User: The target is UPF0102 protein A3F87_01525, from unclassified Candidatus Omnitrophota.

Target sequence: MGNKELGDLGEKHAARSLVLKGYSLLARKFRCRFGEIDIIALDKGTLVFIEVRSRSDEEYGLPYETINHRKRQHIRRVATAFQMKYGLLDHDSRFDCVSVIFDKNGNLKDMELIKDAFWS

Starting nanobody: EVQLVESGGGLVQPGGSLRLSCAASGFTISDYNMAWFRQAPGKEREFVAESFFSGAILYGASVVGRFTMSRDDSKNTVYLQMNSLRAEDTAVYYCAAEDYDDGGGDYDYWGQGTLVTVSS

Structure prediction before any mutation:
């Protein structure tokens, strides 16, 4: 399975899992000139910008798959663009990460939601 | 042919209420995020509210607590209940639609607008 196909599938699983955890989805693949955010949602009134990281089983168990500094800056700029579009610059917000792990056949093996991922 | 037709605008005294409707034809609103914008003379267009496909609703800061947006998929229509109206709410109100799977671009469809005047 190619990286794009794996990423698209991971986003679908993440979106479903977030809804089951009580998130209300606002956008998928929100884009502007600075980049893209995979999922944007509300969690109990908090505006949440979500990066989905998909990987294969052989990478399972790696500690702290973090988003690098360059990616974080792009995500922050895109988040600001979303907030400006709706006049929400003063709204409570955070960044979450969803890690999605597939087996060699492309079946979902594991999924982890990491709240407030940019600060830890 | 795709159309969004707003109705329900008019003259109202401060503190009064109005209910706006936006009827869609040529597409099904259940596949879209639906929005209200307004533009007062000499001002930039301002975000008022958006009803997301998920059921989530965002309000602009100037109207939160006073305006309530809803949708009725069976009538292919969205509504804006405007309470506690103020002079600064005077504007042409526009309905807009955007595909929920690509919320970063421009809105796909716009209505012609309905005038709301709040005056003694």
């Amino acid at each position: 399975m190619g990286n794009k196909e794996l990423g698209d599938l991971g986003e679908k699983h993440a979106a479903r899992s977030l809804v089951l955890k009580g998130y209300s989805l606002l956008a998928r693949k929100f884009r502007c000139r600075f980049g893209e955010i995979d999922i944007i949602a509300l969690d109990k009134g908090t505006l949440v910008f979500i990066e989905v990281r998909s990987r294969s089983d052989e990478e399972y168990g790696l500690p702290y798959e973090t988003i690098n500094h360059r990616k974080r800056q792009h995500i922050r700029r895109v988040a600001t663009a979303f907030q400006m579009k709706y006049g929400l610059l003063d709204h409570d917000s955070r960044f979450d990460c969803v890690s999605v792990i597939f087996d060699k056949n492309g079946n979902l093996k594991d999924m982890e939601l990491i709240k407030d991922a940019f600060w830890s | 042919e795709v159309q969004l037709v707003e109705s329900g605008g008019g003259l109202v005294q401060p503190g009064g209420s109005l209910r706006l409707s936006c009827a869609a034809s040529g597409f099904t609103i259940s596949d879209y995020n639906m929005a209200w914008f307004r533009q007062a003379p000499g001002k930039e267009r301002e975000f008022v509210a958006e009803s997301f496909f998920s059921g989530a609703i965002l309000y602009g800061a100037s109207v939160v607590g006073r305006f309530t947006m809803s949708r009725d998929d069976s009538k292919n229509t969205v509504y804006l209940q405007m309470n506690s109206l103020r002079a600064e709410d005077t504007a042409v109100y526009y309905c807009a639609a955007e595909d929920y799977d690509d919320g970063g671009g421009d809105y796909d469809y716009w209505g012609q607008g309905t005038l709301v005047t709040v005056s003694s």

Model: Every structure and outcome here comes from computation, and none from measurement.

User: What does E98Q do to the nanobody?

Model: It ranks about the same, so the starting design stays. In CDR3, E98 forms a salt bridge with target K85 and a hydrogen bond to target Y86, and neutral Q98 keeps neither. New hydrogen bonds may compensate, from binder N33 to the target's L26 backbone and from binder Y107 to K85.

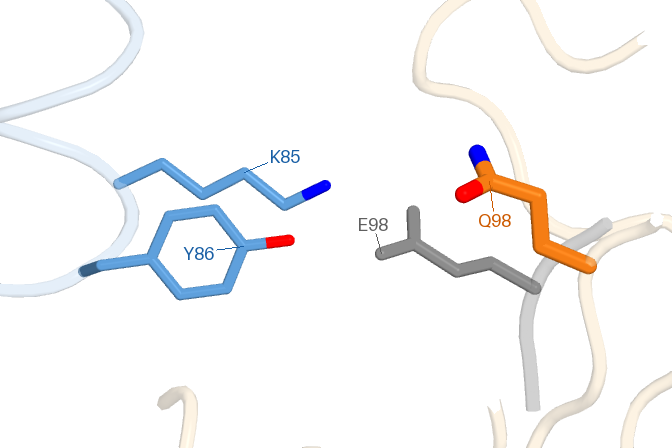
E98Q beside target K85 and Y86, with the old side chain gray, the new one orange and target residues blue. These views use one predicted model apiece and draw its polar contacts as dashes; some don't hold up in repeat predictions, and the text doesn't count them.

User: What about F52A/L58F/Y107F?

Model: Computed binding goes down sharply. In CDR2, F52 and L58 originally cover a largely hydrophobic patch around target L26 and Y86, while CDR3's Y107 rests against target K85. The mutant cannot be placed reliably. Removing the F52 ring may leave a gap, but the mutations' effects cannot be separated.

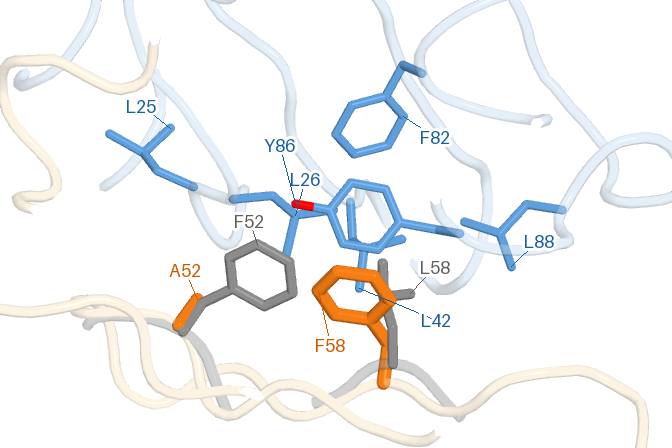
L58F and F52A near target L26, L42, F82 and Y86.

User: And S54P?

Model: It ranks worse. S54 in CDR2 touches target L25 and hydrogen-bonds to its backbone. Proline cannot donate a hydrogen bond and restricts the loop, either of which might matter, though the mutant's placement is uncertain.

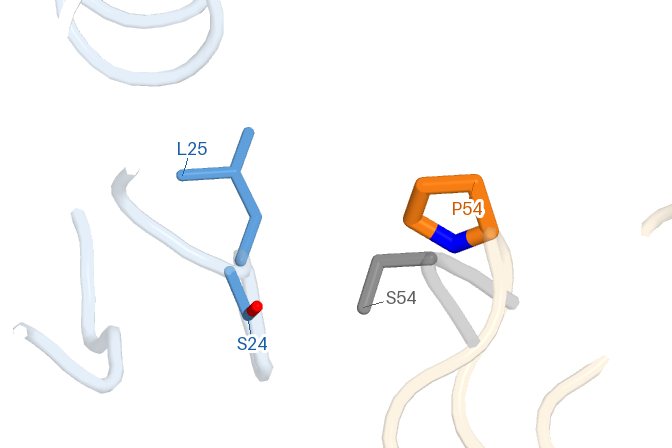
S54P beside target S24 and L25.

User: How does F52Y fare?

Model: It ranks far lower, with no dependable binding geometry. F52 lies against target L26 and Y86, and tyrosine adds only a hydroxyl, which suggests little room for an extra polar group there.

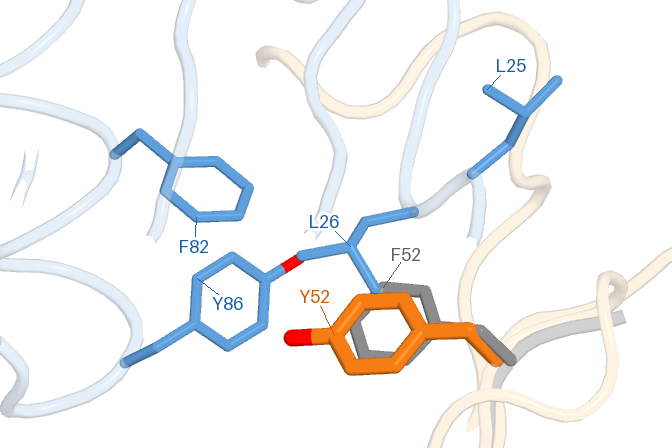
F52Y among target L25, L26, F82 and Y86.

User: What happens with F53W/E98F/D102Q?

Model: The modelled interaction gets much weaker. The mutations enlarge the CDR2 ring lying on target L25 and remove the CDR3 charges paired with target K85 and R31. Without a trustworthy pose, the cause is unresolved.

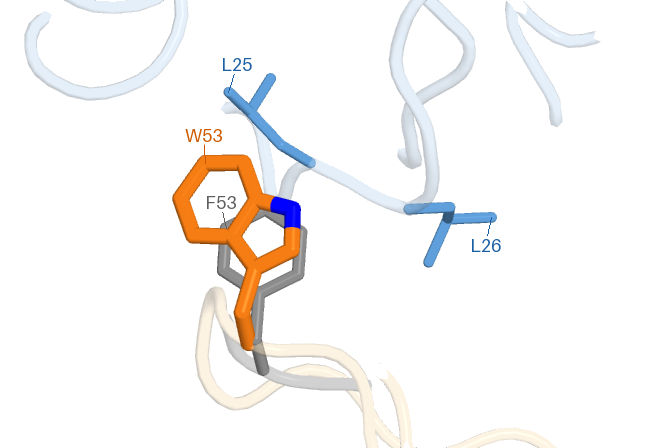
F53W near target L25 and L26.

User: And E98L?

Model: The ranking is essentially unchanged. Leucine gives up both polar bonds and only grazes target K85, while binder Y100 gains contact with target L26 and A27. Together with E98Q, this suggests the salt bridge is dispensable.

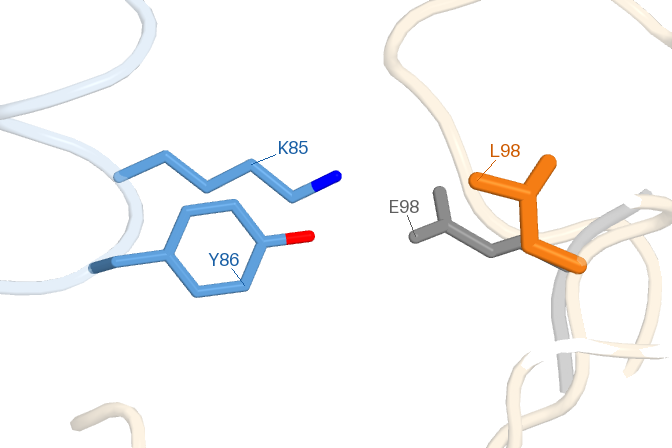
E98L beside target K85 and Y86.

User: What does F52P/Y100E/Y107P do?

Model: It is computed to be strongly unfavorable, and its contacts are uncertain. Three binder rings disappear: F52 from target L26 and Y86, Y107 from target K85, and CDR3's Y100, which scarcely reaches target R28. Lost packing or loop distortion by proline could be responsible.

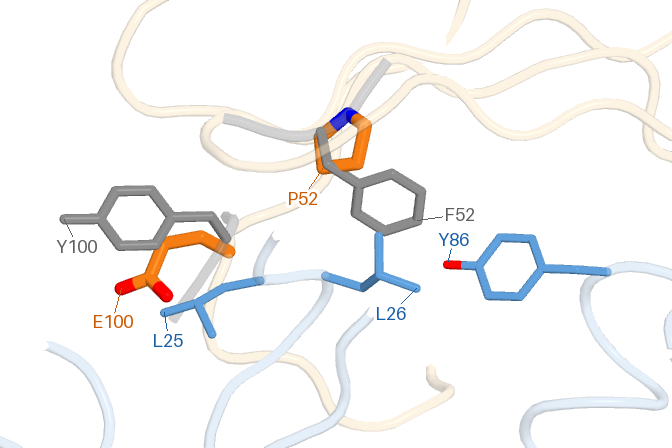
F52P and Y100E overlaid on the earlier design's pose, near target L25, L26 and Y86.

User: How about S54G?

Model: Computed binding goes down. Glycine loses the hydrogen bond to the target's L25 backbone and most contact with that residue. Serine's small polar side chain probably helps anchor CDR2.

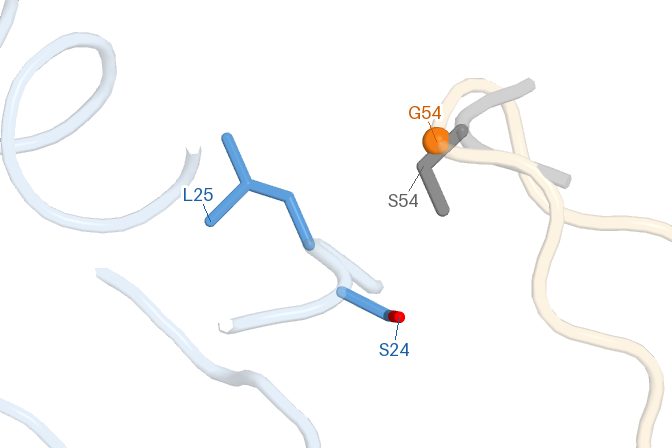
S54G beside target S24 and L25.

User: What happens with E98Q/G104T/G105L?

Model: It ranks far better and becomes the best design so far. Both CDR3 glycines hardly meet the target. Now L105 nestles against target F30, C32, A81 and K85, and the T104 backbone hydrogen-bonds to K85. Binder Y100 also gains packing with target L25 and L26. Since E98Q alone is neutral, the glycine replacements probably drive the gain, plausibly by burying nonpolar surface and steadying the loop.

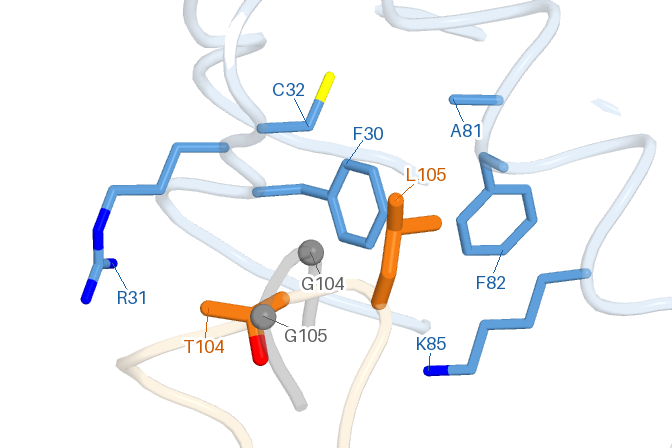
G105L and G104T near target F30, C32, A81 and K85, with the old binder overlaid on the new pose.

User: Building on that, what does A56I/D102W/T104Y do?

Model: It ranks lower. I56 in CDR2 gains packing against target S24, L26 and L42, and both new rings lean on target R31. However, D102's salt bridge to R31 and T104's backbone bond to target K85 vanish. The added packing may not repay those polar losses.

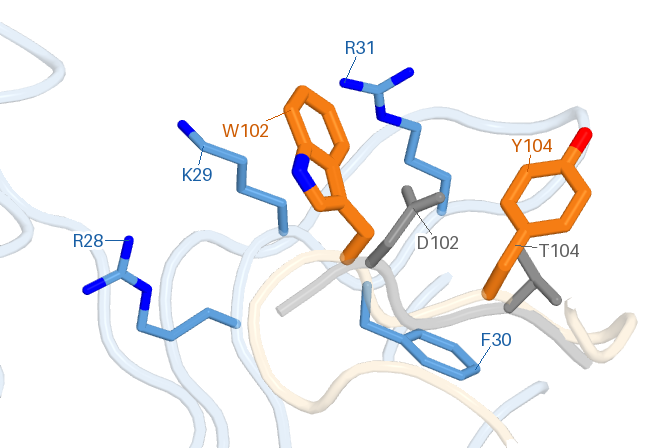
T104Y and D102W near target K29 and R31.

User: And S54M/D101E/L105W?

Model: The modelled interaction gets far weaker. M54 loses the hydrogen bond to target L25, and E101 in CDR3 loses the salt bridge D101 makes with target R28. W105 still reaches target F30, A81 and K85 but misses C32. Any of these losses could contribute.

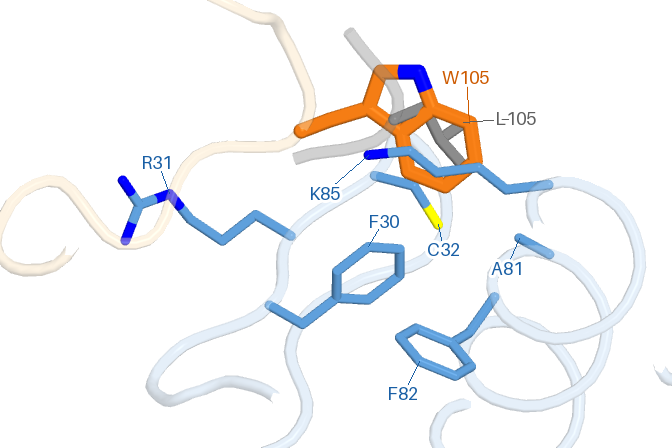
L105W near target F30, C32, A81 and K85.

User: What about L105F alone?

Model: It ranks worse. F105 keeps target F30, A81 and K85 but loses C32, and its backbone takes over the hydrogen bond to K85 from binder T104. Branched leucine seems to fit this patch better than a flat ring.

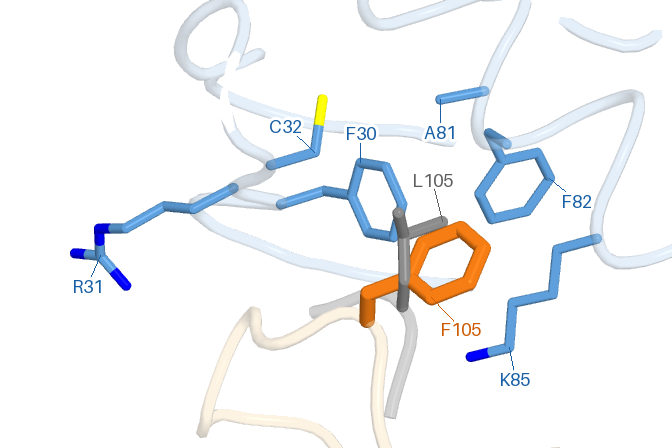
L105F near target F30, C32, A81 and K85.

User: How does G103S/T104E/L105G compare?

Model: It is computed to be unfavorable. S103 adds a hydrogen bond to the target's R28 backbone, E104 forms a salt bridge with target R31, and G105 pairs with R31 backbone to backbone. But leucine's packing is gone, as is binder Y100's against target L25, L26 and A27. The new polar bonds apparently cannot compensate.

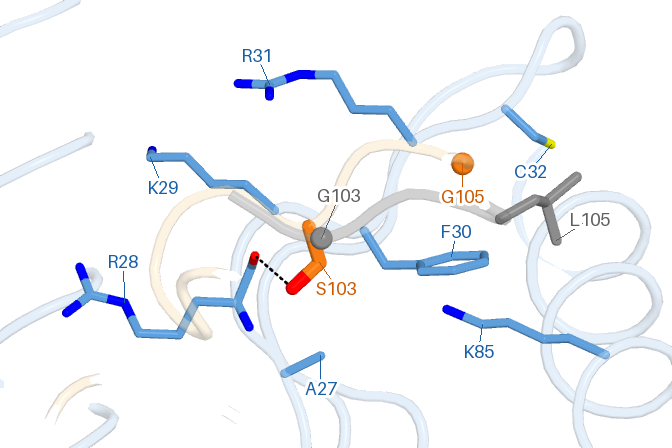
G103S and L105G near target R28, F30, R31 and C32.

User: What does S54K/D102N/L105I do?

Model: It ranks about level, so the best design so far stays. K54 lets go of target L25, N102 loses the salt bridge to target R31, and I105 keeps packing only with target F30. New backbone hydrogen bonds may offset this, from I105 to target R31 and K85 and from binder A56 to L25.

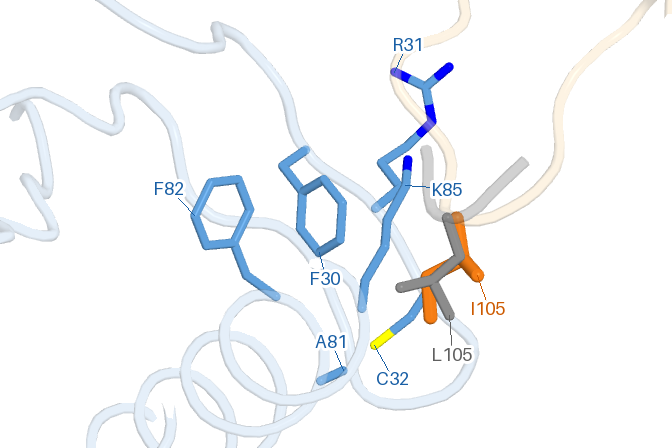
L105I near target F30, R31 and K85.

User: And F52D/L58R/L105M?

Model: Computed binding drops steeply, and no reliable pose emerges. Charges replace two hydrophobic side chains lying against target Y86, which is probably costly. Methionine's own effect beside target F30 cannot be judged.

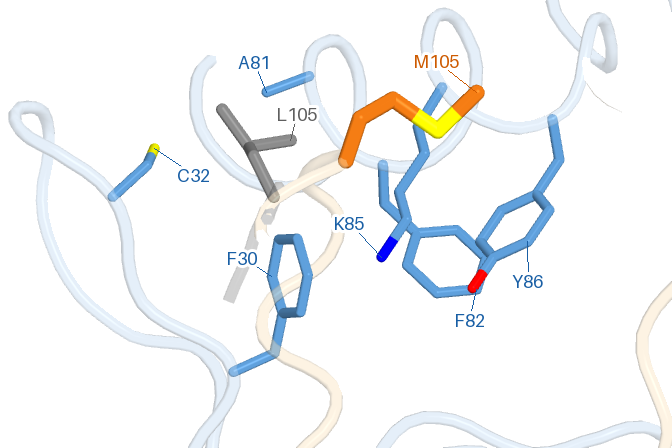
L105M overlaid on the earlier design's pose, near target F30, C32, A81 and K85.

User: How does Y100S fare?

Model: It ranks higher and becomes the best design so far. Y100 lies along target L25 through R28 and shares a backbone hydrogen bond with R28, whereas S100 makes no lasting contact. Binder N33 and G103 also lose hydrogen bonds to target L26 and R28, respectively. The contacts do not explain this gain.

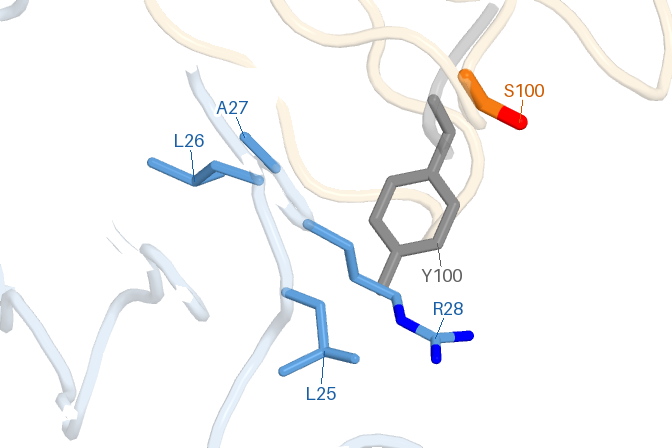
Y100S near target L25, L26, A27 and R28.

User: Which design is best overall, and what does this target want?

Model: The best carries E98Q/Y100S/G104T/G105L: EVQLVESGGGLVQPGGSLRLSCAASGFTISDYNMAWFRQAPGKEREFVAESFFSGAILYGASVVGRFTMSRDDSKNTVYLQMNSLRAEDTAVYYCAAQDSDDGTLDYDYWGQGTLVTVSS

It ranks far better than the start, with moderate confidence in its predicted interface.

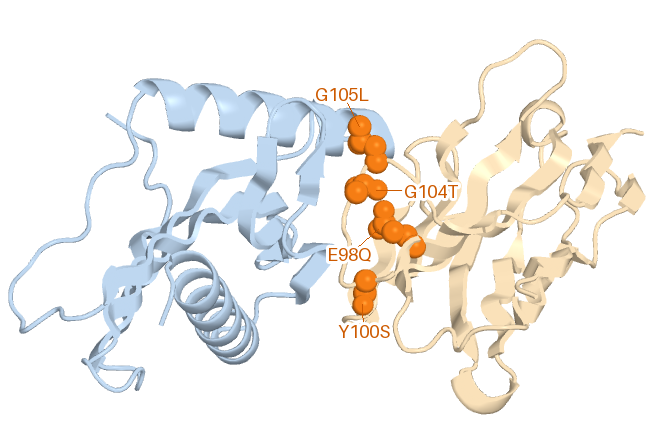
The whole final complex, target pale blue and binder pale orange, with side chains that differ from the start as orange spheres.

The predictions favor two hydrophobic anchors. One is binder F52 against target L26 and Y86, with binder F47, E50 and L58 also around Y86 and binder F53 on target L25. The other is leucine at binder position 105, against target F30, C32, A81 and K85.

Polar contacts flank these anchors: binder S54 bonds to the target's L25 backbone, binder D102 and G103 engage target R31, and binder T104 and Y107 bond to target K85. Serine ranks above glycine or proline at binder position 54, although lysine is tolerated in one combination. Binder position 98 needs no charge, and at 100 serine ranks above tyrosine despite touching less.

The predictions argue against replacing binder F52, even with tyrosine, putting an aromatic ring at 105, or trading either anchor's packing for polar contacts.